# Antibody Fv variants against the YTH domain of Drosophila YTH domain-containing protein 1

The target was the YTH domain of YTH domain-containing protein 1 from Drosophila melanogaster.

Target sequence: TRFFLIKSNNSDNVQLSKNKSVWATLPQNDANLNQAFKEARNVLLIFSVNESGKFAGFARMAAPSRRDIPQVAWVLPPSISPKALGGVIELDWICRKELSFNATLHLHNTWNEGKPVKIGRDGQEIEPKIGGELCRLF

Starting Fv, numbered sequentially along each chain: VH: QVQLVQSGAEVKKPGASVKVSCKASGYTFTDDLINWMRQAPGQGLEWMGWINPGDLKIKYADKFQGRVTFTLDTSISTAYMELSRLRSDDTAVYYCAREDNQYNVDLYWGQGTLVTVSS VL: DVVMTQSPLSLPVTLGQPASISCRSSQSVVDSRGQNDFHWYLQKPGQSPQLLIYKNNILASGVPDRFSGSGSGTDFTLKISRVEAEDVGVYYCMQDLNPRGTFGQGTKLEIK

Computed backbone of the complex, before any changes:
Amino acid sequence: TRFFLIKSNNSDNVQLSKNKSVWATLPQNDANLNQAFKEARNVLLIFSVNESGKFAGFARMAAPSRRDIPQVAWVLPPSISPKALGGVIELDWICRKELSFNATLHLHNTWNEGKPVKIGRDGQEIEPKIGGELCRLF
Amino acid sequence: QVQLVQSGAEVKKPGASVKVSCKASGYTFTDDLINWMRQAPGQGLEWMGWINPGDLKIKYADKFQGRVTFTLDTSISTAYMELSRLRSDDTAVYYCAREDNQYNVDLYWGQGTLVTVSS
Amino acid sequence: DVVMTQSPLSLPVTLGQPASISCRSSQSVVDSRGQNDFHWYLQKPGQSPQLLIYKNNILASGVPDRFSGSGSGTDFTLKISRVEAEDVGVYYCMQDLNPRGTFGQGTKLEIK
């Protein structure tokens, strides 16, 4: 199983994801997630809303992203066009519960220079042992 | 929606210090990096460093180490850059910019603060 | 620090003609996610810098498709297929690998 950190600027987009069981990200992240989906039995996406101090739950990638259906009306910053997004990523949400960063301070991602697992850019892969431990804390 | 508003222009004498403020409008600071840059008249952009509100880590560019201090007041969503022992070649427009943690690029720039150092 | 070197530093162009700007980094700007942490900014006369292209080849909102970015690792190119008067300004490449931002020297684009 492979684990990826997903960052969102706002809780509205995470709620849309929970309601519609989809996500979208920039093309390089999209490509990396599709590659991981080919190579692993499961790809887990662990969500955090910026400014929340919490993880927002986690979901399993259900299929490779697809471009044959329209994007959800995501809330995007003015500089980011909806056309810049990759495909629609279908999800199976596994855990919708929040997890405070304070409960995760003992977990460090060796694949991100040993930083606390709460720290990372959108799409950062988490070392699988640490990713599994993080998911068990929810 | 999201804007960074900087303090007004300043005129300083050599040897003084200047403190430039950068206030977020429309949201509060959290985990996104605040970068500081400057641009001397007729010259290019020069990175001065960043502060991370999420873990309070700071990186100063080597050129400014020892003269610059970054601070935050998260209660009013304001970042500060203080530059000490000013020289005439510190005359520049100083910018703050916020790196977006989802897209990992400086999406939001302040309008700039002109600091003039003259005797 | 990662040094960003732009070429040319001055670029006079006739309206309607193509333009190309190169940027080379002193080390790879590919991060642990396999992404190029590399961006282009445009500073129009009298204005703050504005994001033009991010992650090498993604246009910021409102940027016309006559702009494009290409390259990888250490060598990057910005192209304008047909230069218009509004394109005048200074173009900066920028890297933020391990978020340490550094800029190229700038390329001043002018209409001949």

All structures were model-generated, and all effects on binding were predicted from them rather than measured.

## 1. Heavy-chain D100→S/N104→G

In CDR-H3, D100 hydrogen-bonded to target N9 and N104 lay against target R121. The predicted verdict was strongly destabilizing for binding, and the starting Fv remained the template. The variant could not be placed reliably on the target. Shortening both side chains may have removed support for the loop, with glycine adding flexibility.

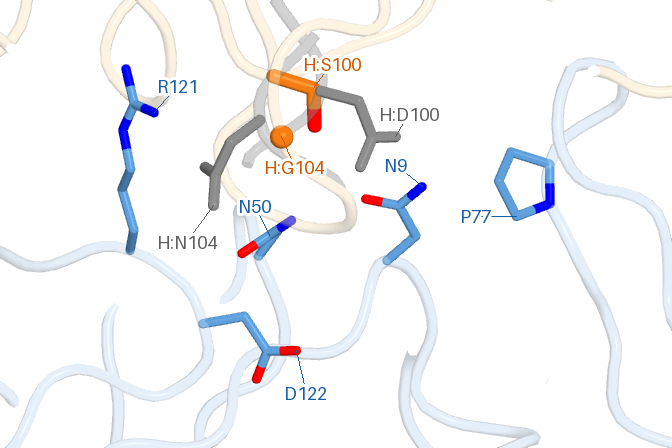
Heavy-chain D100→S/N104→G with target N9, N50 and R121, showing old side chains in gray, new ones in orange and target residues in blue. In every panel, a dashed line is a polar contact in that particular model; the text goes by what most predictions agree on, which may be fewer bonds.

## 2. Heavy-chain Y103→F/light-chain I58→L

Heavy-chain Y103 rested on target L26, P77 and I80, and light-chain I58, in CDR-L2, on target L26, P27 and A84. The pair was predicted to make a tighter binder and became the template.

F103 kept the same neighbors, while L58 lost target A84 and light-chain S32 lost its hydrogen bond to target Q124. Dropping a hydroxyl may have suited this nonpolar patch, but neither mutation was tested alone.

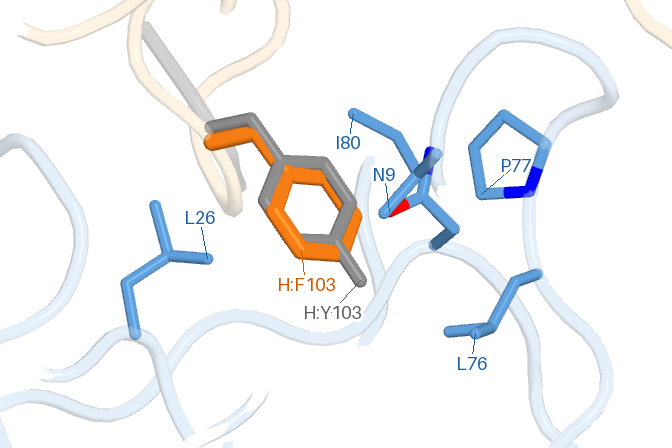
Heavy-chain Y103→F with target L26, P77 and I80.

## 3. Heavy-chain Q102→K

Q102, in CDR-H3, fitted against target K7, S8 and N9 and hydrogen-bonded to the N9 backbone. Binding-wise, the variant was predicted to be severely impaired, and it was dropped. No dependable binding mode emerged. A positive charge beside target K7 was plausibly repulsive, and lysine lacked the amide of glutamine.

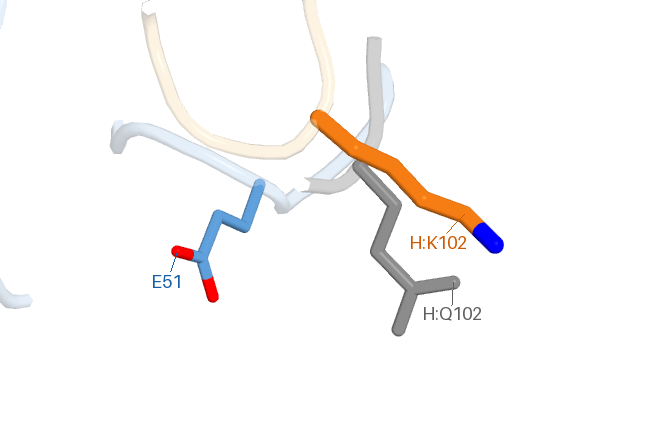
Heavy-chain Q102→K with target E51, the old binder overlaid on the new pose.

## 4. Heavy-chain D100→Q/light-chain D31→Y

Heavy-chain D100 hydrogen-bonded to target N9, while light-chain D31, in CDR-L1, only grazed target R121. Against the target, the mutations made for a far worse predicted binder, and the template stood. The pose was too uncertain to interpret. Losing either short acidic side chain, or adding a bulky ring near the arginine, could have been responsible.

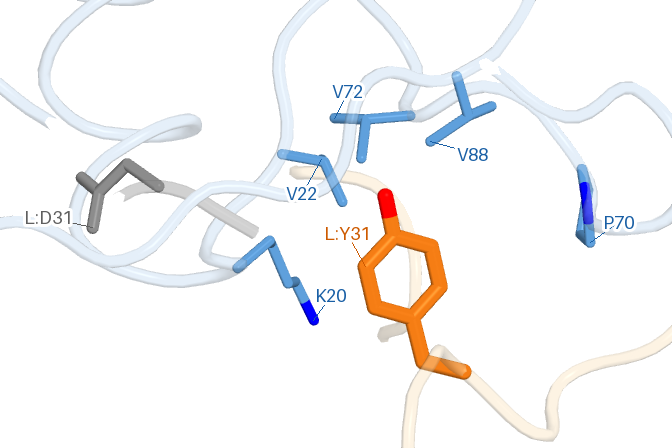
Light-chain D31→Y with target K20, V22, P70, V72 and V88, the old binder overlaid on the new pose.

## 5. Heavy-chain T28→K/F103→M

T28, in CDR-H1, brushed target E51, and F103 covered target L26, P77 and I80. The complex was predicted to be much looser than with the template, which was retained. No trustworthy pose was found. Flexible methionine may have been a poor substitute for a flat ring, although the lysine could also have contributed.

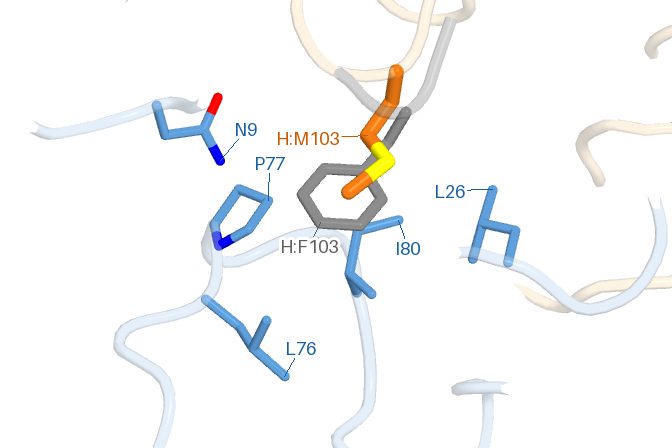
Heavy-chain F103→M with target L26, P77 and I80.

## 6. Heavy-chain D100→S/light-chain D37→V

Heavy-chain D100 hydrogen-bonded to target N9, and light-chain D37, in CDR-L1, formed a salt bridge with target R121. The model suggested far lower affinity, so neither mutation was kept. The Fv found no convincing placement. Valine could not pair with arginine, but D100→S had also been in variant 1, leaving both changes suspect.

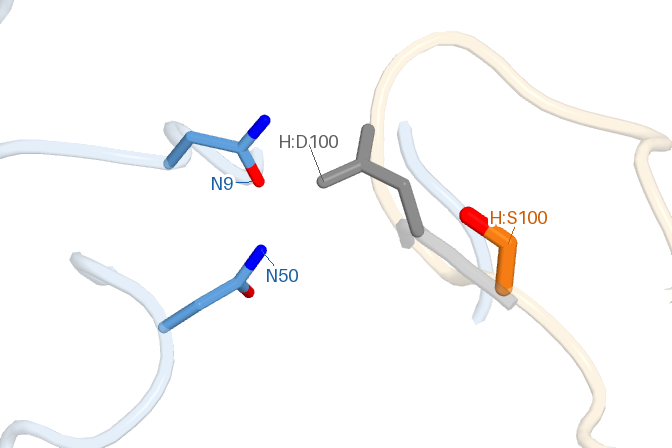
Heavy-chain D100→S with target N9 and N50.

## 7. Heavy-chain D100→E/light-chain R33→K

Heavy-chain D100 hydrogen-bonded to target N9. Light-chain R33, in CDR-L1, lay against target R121 despite their like charges and bonded to the target D122 backbone. The change was predicted to destabilize binding and was set aside.

E100 bonded to target N9 and N50, and K33 to target N29 and the D122 backbone. Elsewhere, light-chain L58 lost target P27, and light-chain D96 lost its backbone bond to target R121. Both mutations preserved charge, so side-chain length or shape probably mattered.

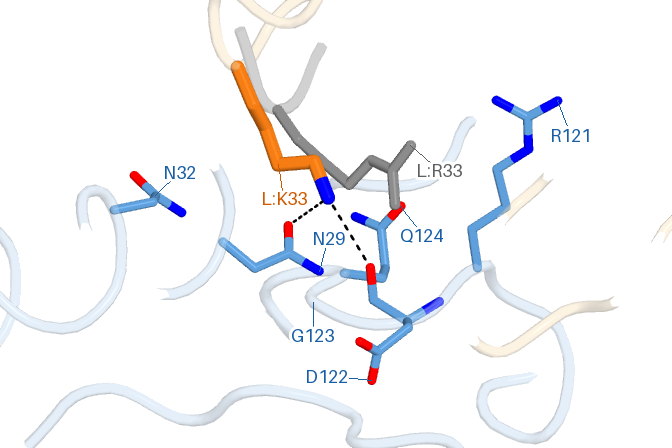
Light-chain R33→K with target N29, R121 and D122.

## 8. Heavy-chain E99→Y/light-chain D96→Q

Heavy-chain E99, in CDR-H3, and light-chain D96, in CDR-L3, both formed salt bridges with target R121, and D96 also bonded to it through its backbone. The mutations were predicted to tighten binding and entered the template.

Y99 hydrogen-bonded to the arginine, while Q96 hardly reached it. Light-chain D31 settled against it, and heavy-chain Y27 and D32 met target E51. With light-chain D31 and D37 nearby, the arginine may have had more acidic partners than it could compensate.

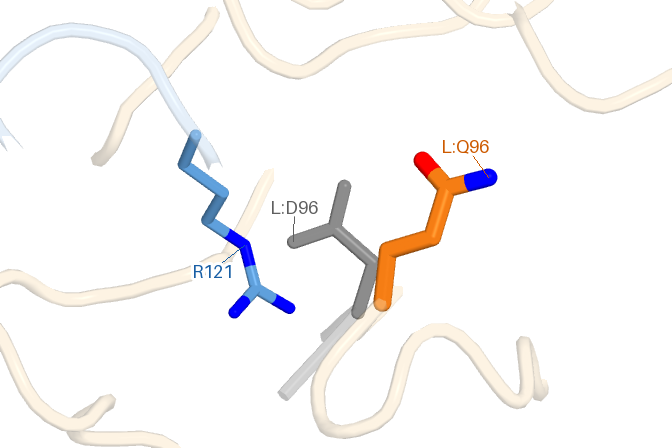
Light-chain D96→Q with target R121.

## 9. Light-chain N36→I

N36, in CDR-L1, made only glancing contact with target Q28. Predicted binding was slightly improved, and the variant became the template.

The backbones of light-chain I36 and K55 now hydrogen-bonded to target Q28. Heavy-chain G54 gained a backbone bond to target K118, and heavy-chain Y99 leaned on target R121. Because the new bonds came from backbone atoms, isoleucine probably acted indirectly, by adjusting how the loops sat.

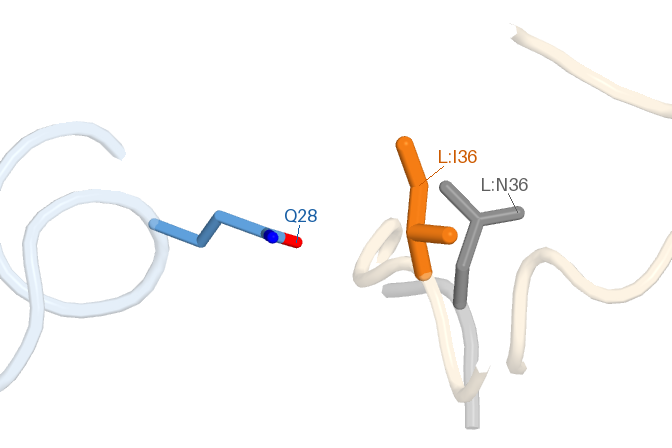
Light-chain N36→I with target Q28.

## 10. Light-chain Q96→D

Q96 sat at the fringe of target R121. Restoring aspartate made for a worse predicted binder, so glutamine stayed.

D96 regained its backbone bond to the arginine but no salt bridge, and heavy-chain T30 and D31 lost hydrogen bonds to target E51. This isolated one part of variant 8: with heavy-chain Y99 present, glutamine was preferred here, perhaps because it avoided crowding negative charges.

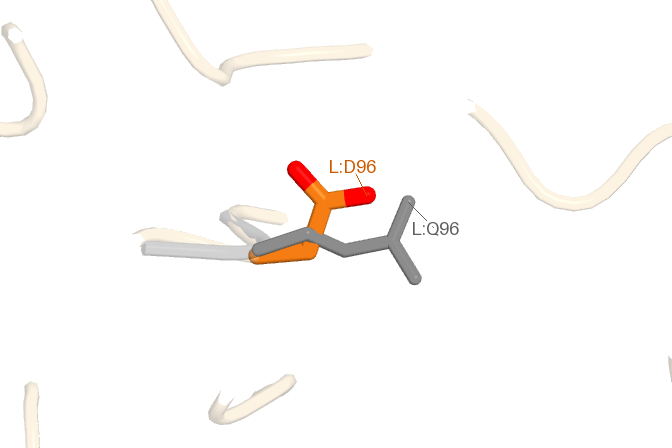
Light-chain Q96→D, with no target residue near enough to be drawn.

## 11. Heavy-chain N101→Q

N101, in CDR-H3, rested against target K7 and shared a backbone-to-backbone hydrogen bond with target D122. The modelled complex was looser than with the template, and the mutation was discarded.

Q101 only skimmed target K7, N50 and D122, and heavy-chain Y27 and T30 lost contacts with target E51. The amide was conserved, so the extra methylene likely disturbed a close fit.

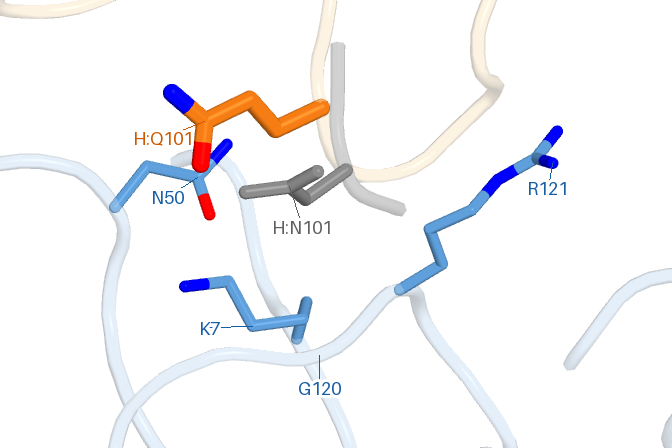
Heavy-chain N101→Q with target K7, N50, G120 and R121.

## 12. Heavy-chain F29→L/light-chain R33→N

Heavy-chain F29, in CDR-H1, scarcely met target E51. Light-chain R33 lay along target R121 and Q124 and hydrogen-bonded with target N32 and D122. The model left affinity about where it was, and the template was unchanged.

L29 stayed peripheral and N33 made only faint contacts, while light-chain Q35 picked up a bond to the target D122 backbone. That bond, and removal of the arginine-arginine repulsion, may have offset the losses.

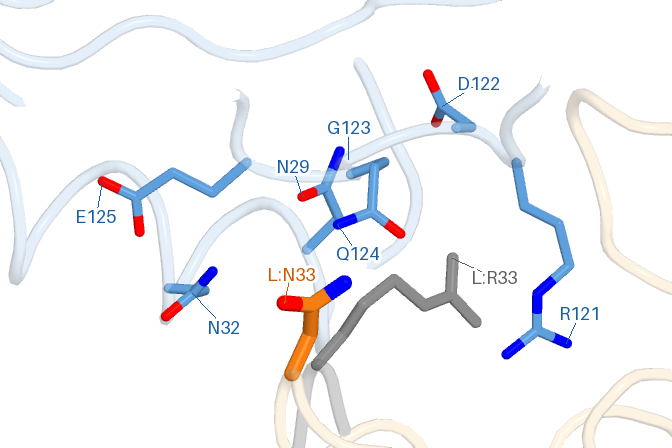
Light-chain R33→N with target N32, R121, D122 and Q124.

## 13. Light-chain K55→N

K55, in CDR-L2, hydrogen-bonded through its backbone to target Q28. The predicted verdict was roughly neutral for binding, and lysine was retained.

N55 just brushed target L26. Light-chain R33 gained a backbone bond to target Q28, while light-chain D31 lost its salt bridge to target R121. The contacts seemed to be redistributed, with little depending on the lysine side chain.

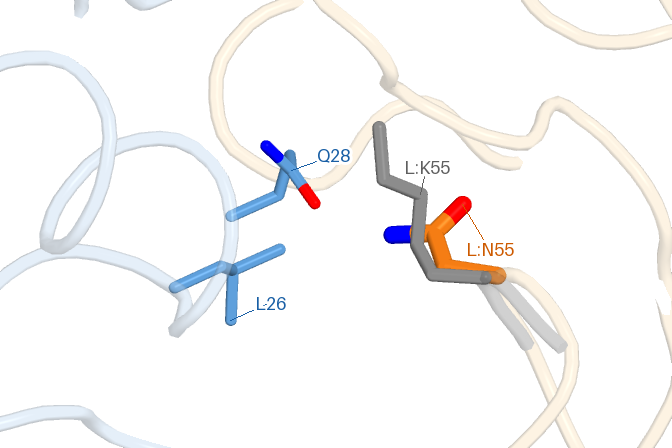
Light-chain K55→N with target L26 and Q28.

## 14. Heavy-chain F103→Y/light-chain Q96→D

Heavy-chain F103 sat on target L26, P77 and I80, and light-chain Q96 lightly touched target R121. Together the reversions were predicted to make a looser binder, and neither was adopted.

Y103 kept the same nonpolar partners and D96 made its backbone bond to the arginine, while heavy-chain T30 lost its hydrogen bonds to target E51. Q96→D had been unfavorable alone, so no separate penalty could be assigned to tyrosine.

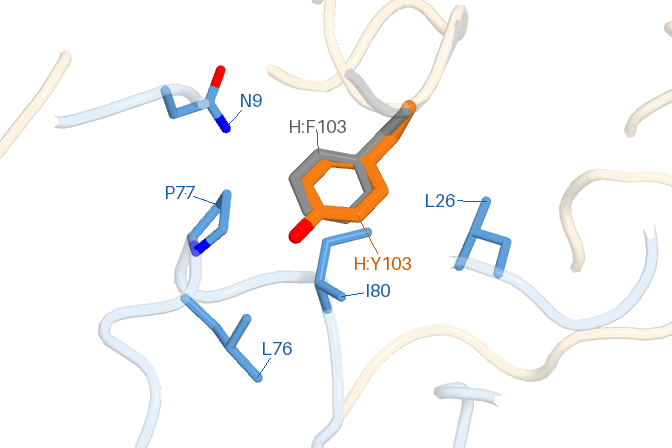
Heavy-chain F103→Y with target L26, P77 and I80.

## 15. Heavy-chain D32→Q/Y99→E

D32, in CDR-H1, lay against the like-charged target E51 and bonded to it through its backbone. Y99 both leaned on and hydrogen-bonded to target R121. Predicted binding was impaired, and the template stood.

Q32 hydrogen-bonded to target E51 and E99 formed a salt bridge with the arginine, but heavy-chain T30 lost its bonds to E51. Those losses, or the missing tyrosine ring, may have outweighed the apparently better charge pairing.

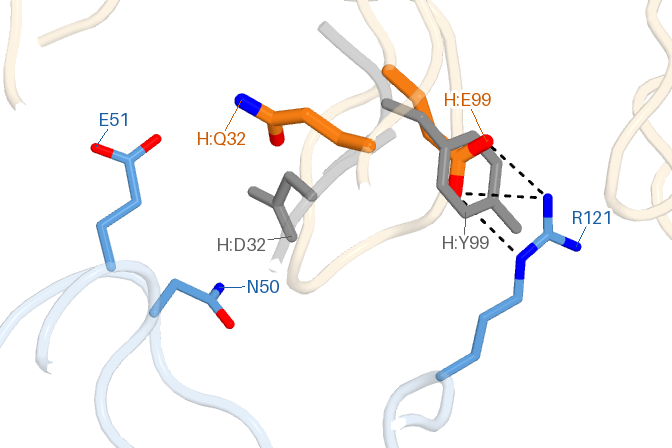
Heavy-chain D32→Q/Y99→E with target N50, E51 and R121.

## 16. Heavy-chain N52→Y/light-chain Q35→T

Heavy-chain N52, in CDR-H2, grazed target I119, and light-chain Q35, in CDR-L1, spanned target Q28 and N29. The pair made for a worse binder in the prediction and was not carried forward.

Y52 made fuller contact with target I119, but the shorter T35 reached only target Q28. Heavy-chain Y99 no longer leaned on target R121, and some CDR-H1 bonds to target E51 disappeared. The added nonpolar contact apparently did not repay these losses.

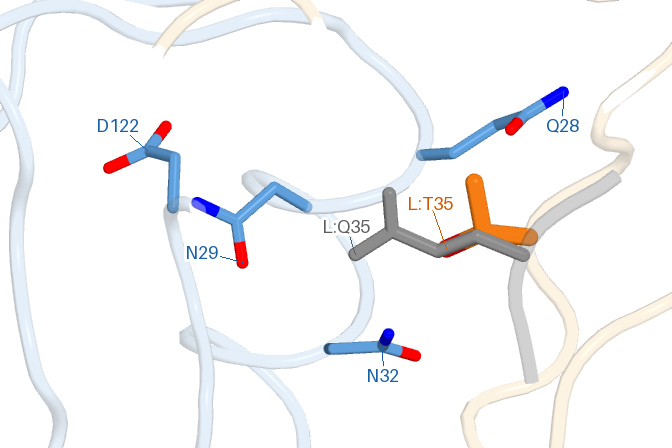
Light-chain Q35→T with target Q28, N29, N32 and D122.

## 17. Heavy-chain F103→W/N104→Y

F103 contacted target L26, P77 and I80, and N104 adjoined target R121. The complex was predicted to be about as tight as with the template, which was kept.

W103 additionally reached target L76 and L85 and hydrogen-bonded to target N9. Y104 lay against target R121 and D122 and bonded to the D122 backbone. Both larger rings were accommodated, but heavy-chain Y27 and T30 lost contacts with target E51, possibly cancelling any gain.

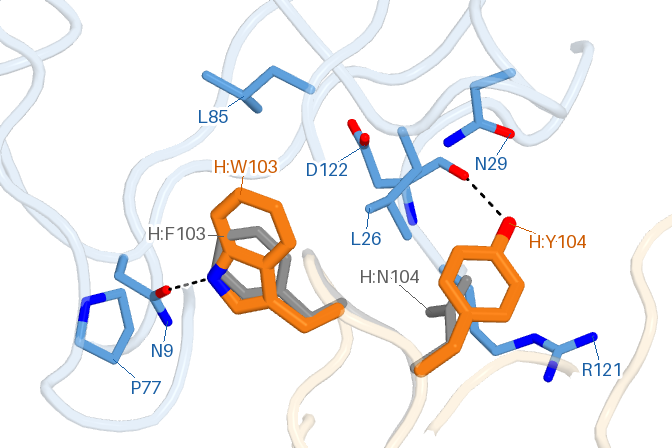
Heavy-chain F103→W/N104→Y with target N9, L26, P77, L85, R121 and D122.

## 18. Heavy-chain Q102→D/F103→Y

Q102 lay against target K7 and S8 and bonded to the target N9 backbone, while F103 covered target L26, P77 and I80. The model put affinity far lower than before, and the variant was dropped.

Y103 preserved the ring contacts. D102 kept the backbone bond and added one to target N50 but lost target K7, and CDR-H1 lost contacts with target E51. Since lysine had also fared badly at 102, the site may have needed the reach and neutrality of glutamine, though a contribution from Y103 was not excluded.

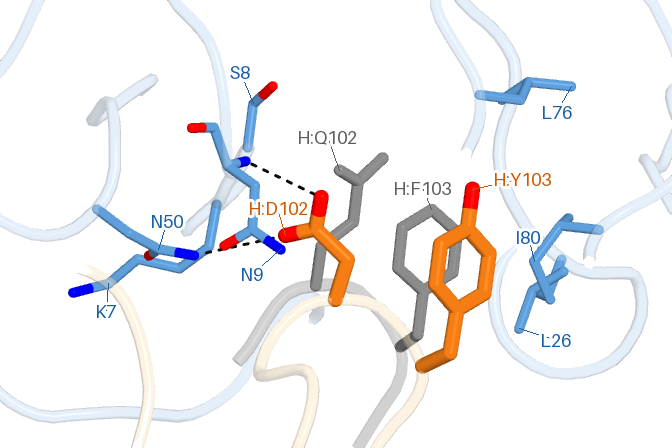
Heavy-chain Q102→D/F103→Y with target K7, S8, N9, L26, N50 and I80.

## 19. Heavy-chain G54→S/Y99→S

G54, in CDR-H2, made a backbone hydrogen bond to target K118, and Y99 lay against and hydrogen-bonded to target R121. The change was predicted to be strongly destabilizing for binding, and the template was retained.

S54 only skirted target K118 and I119, S99 had no consistent target contact, and heavy-chain T30 lost its bonds to target E51. Serine was probably too short to reach the arginine, and replacing glycine may also have strained CDR-H2.

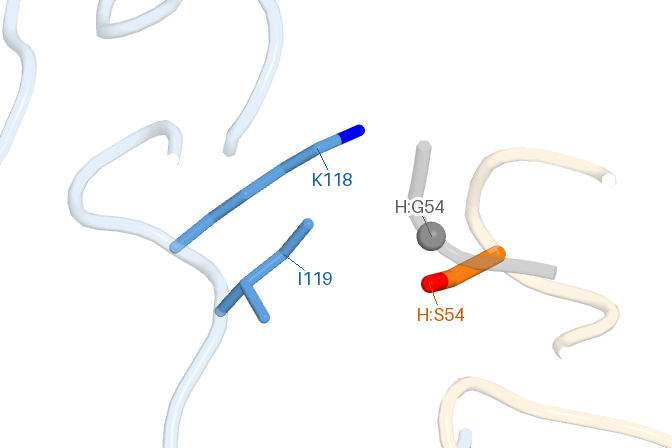
Heavy-chain G54→S with target K118 and I119.

## The resulting Fv and the target's preferences

Variant 9 was the best overall and was predicted to bind far better than the starting Fv, with a confidently modelled interface. It carried heavy-chain E99→Y/Y103→F and light-chain N36→I/I58→L/D96→Q.

Final sequence: VH: QVQLVQSGAEVKKPGASVKVSCKASGYTFTDDLINWMRQAPGQGLEWMGWINPGDLKIKYADKFQGRVTFTLDTSISTAYMELSRLRSDDTAVYYCARYDNQFNVDLYWGQGTLVTVSS VL: DVVMTQSPLSLPVTLGQPASISCRSSQSVVDSRGQIDFHWYLQKPGQSPQLLIYKNNLLASGVPDRFSGSGSGTDFTLKISRVEAEDVGVYYCMQQLNPRGTFGQGTKLEIK

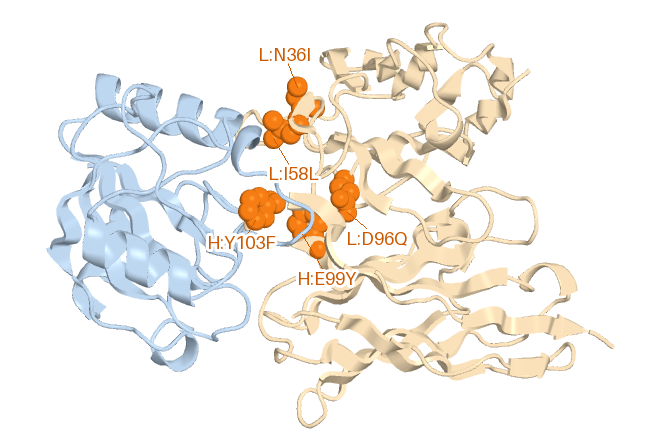
The final complex, with the target in pale blue, the binder in pale orange and side chains that differ from the start as orange spheres.

The predictions favored a closely fitted polar stretch in CDR-H3: a short acid at heavy-chain 100 facing target N9 and N50, a short amide at 101 by target K7 and D122, and a longer, neutral amide at 102 along target K7 to N9. At heavy-chain 103 they favored an aromatic ring over target L26, P77 and I80. Phenylalanine served, and tryptophan was tolerated alongside heavy-chain Y104. Heavy-chain L107 and light-chain Y54 and L58 completed that nonpolar contact.

Around target R121, the favored arrangement combined the acids of light-chain D31 and D37 with a tyrosine at heavy-chain 99 and a neutral glutamine at light-chain 96. Isoleucine at light-chain 36 added a small benefit near target Q28. Target E51 was held by a salt bridge from heavy-chain R98 and hydrogen bonds from heavy-chain T30 to D32, which thinned in many poorer variants but also in a neutral one.

The predictions argued against lengthening heavy-chain 101, putting a charge at heavy-chain 102 or returning an acid to light-chain 96. Every variant that replaced heavy-chain D100 or Y99 also ranked lower, though always with a second mutation present. Extra salt bridges and larger side chains did not reliably improve predicted binding when contacts elsewhere were lost.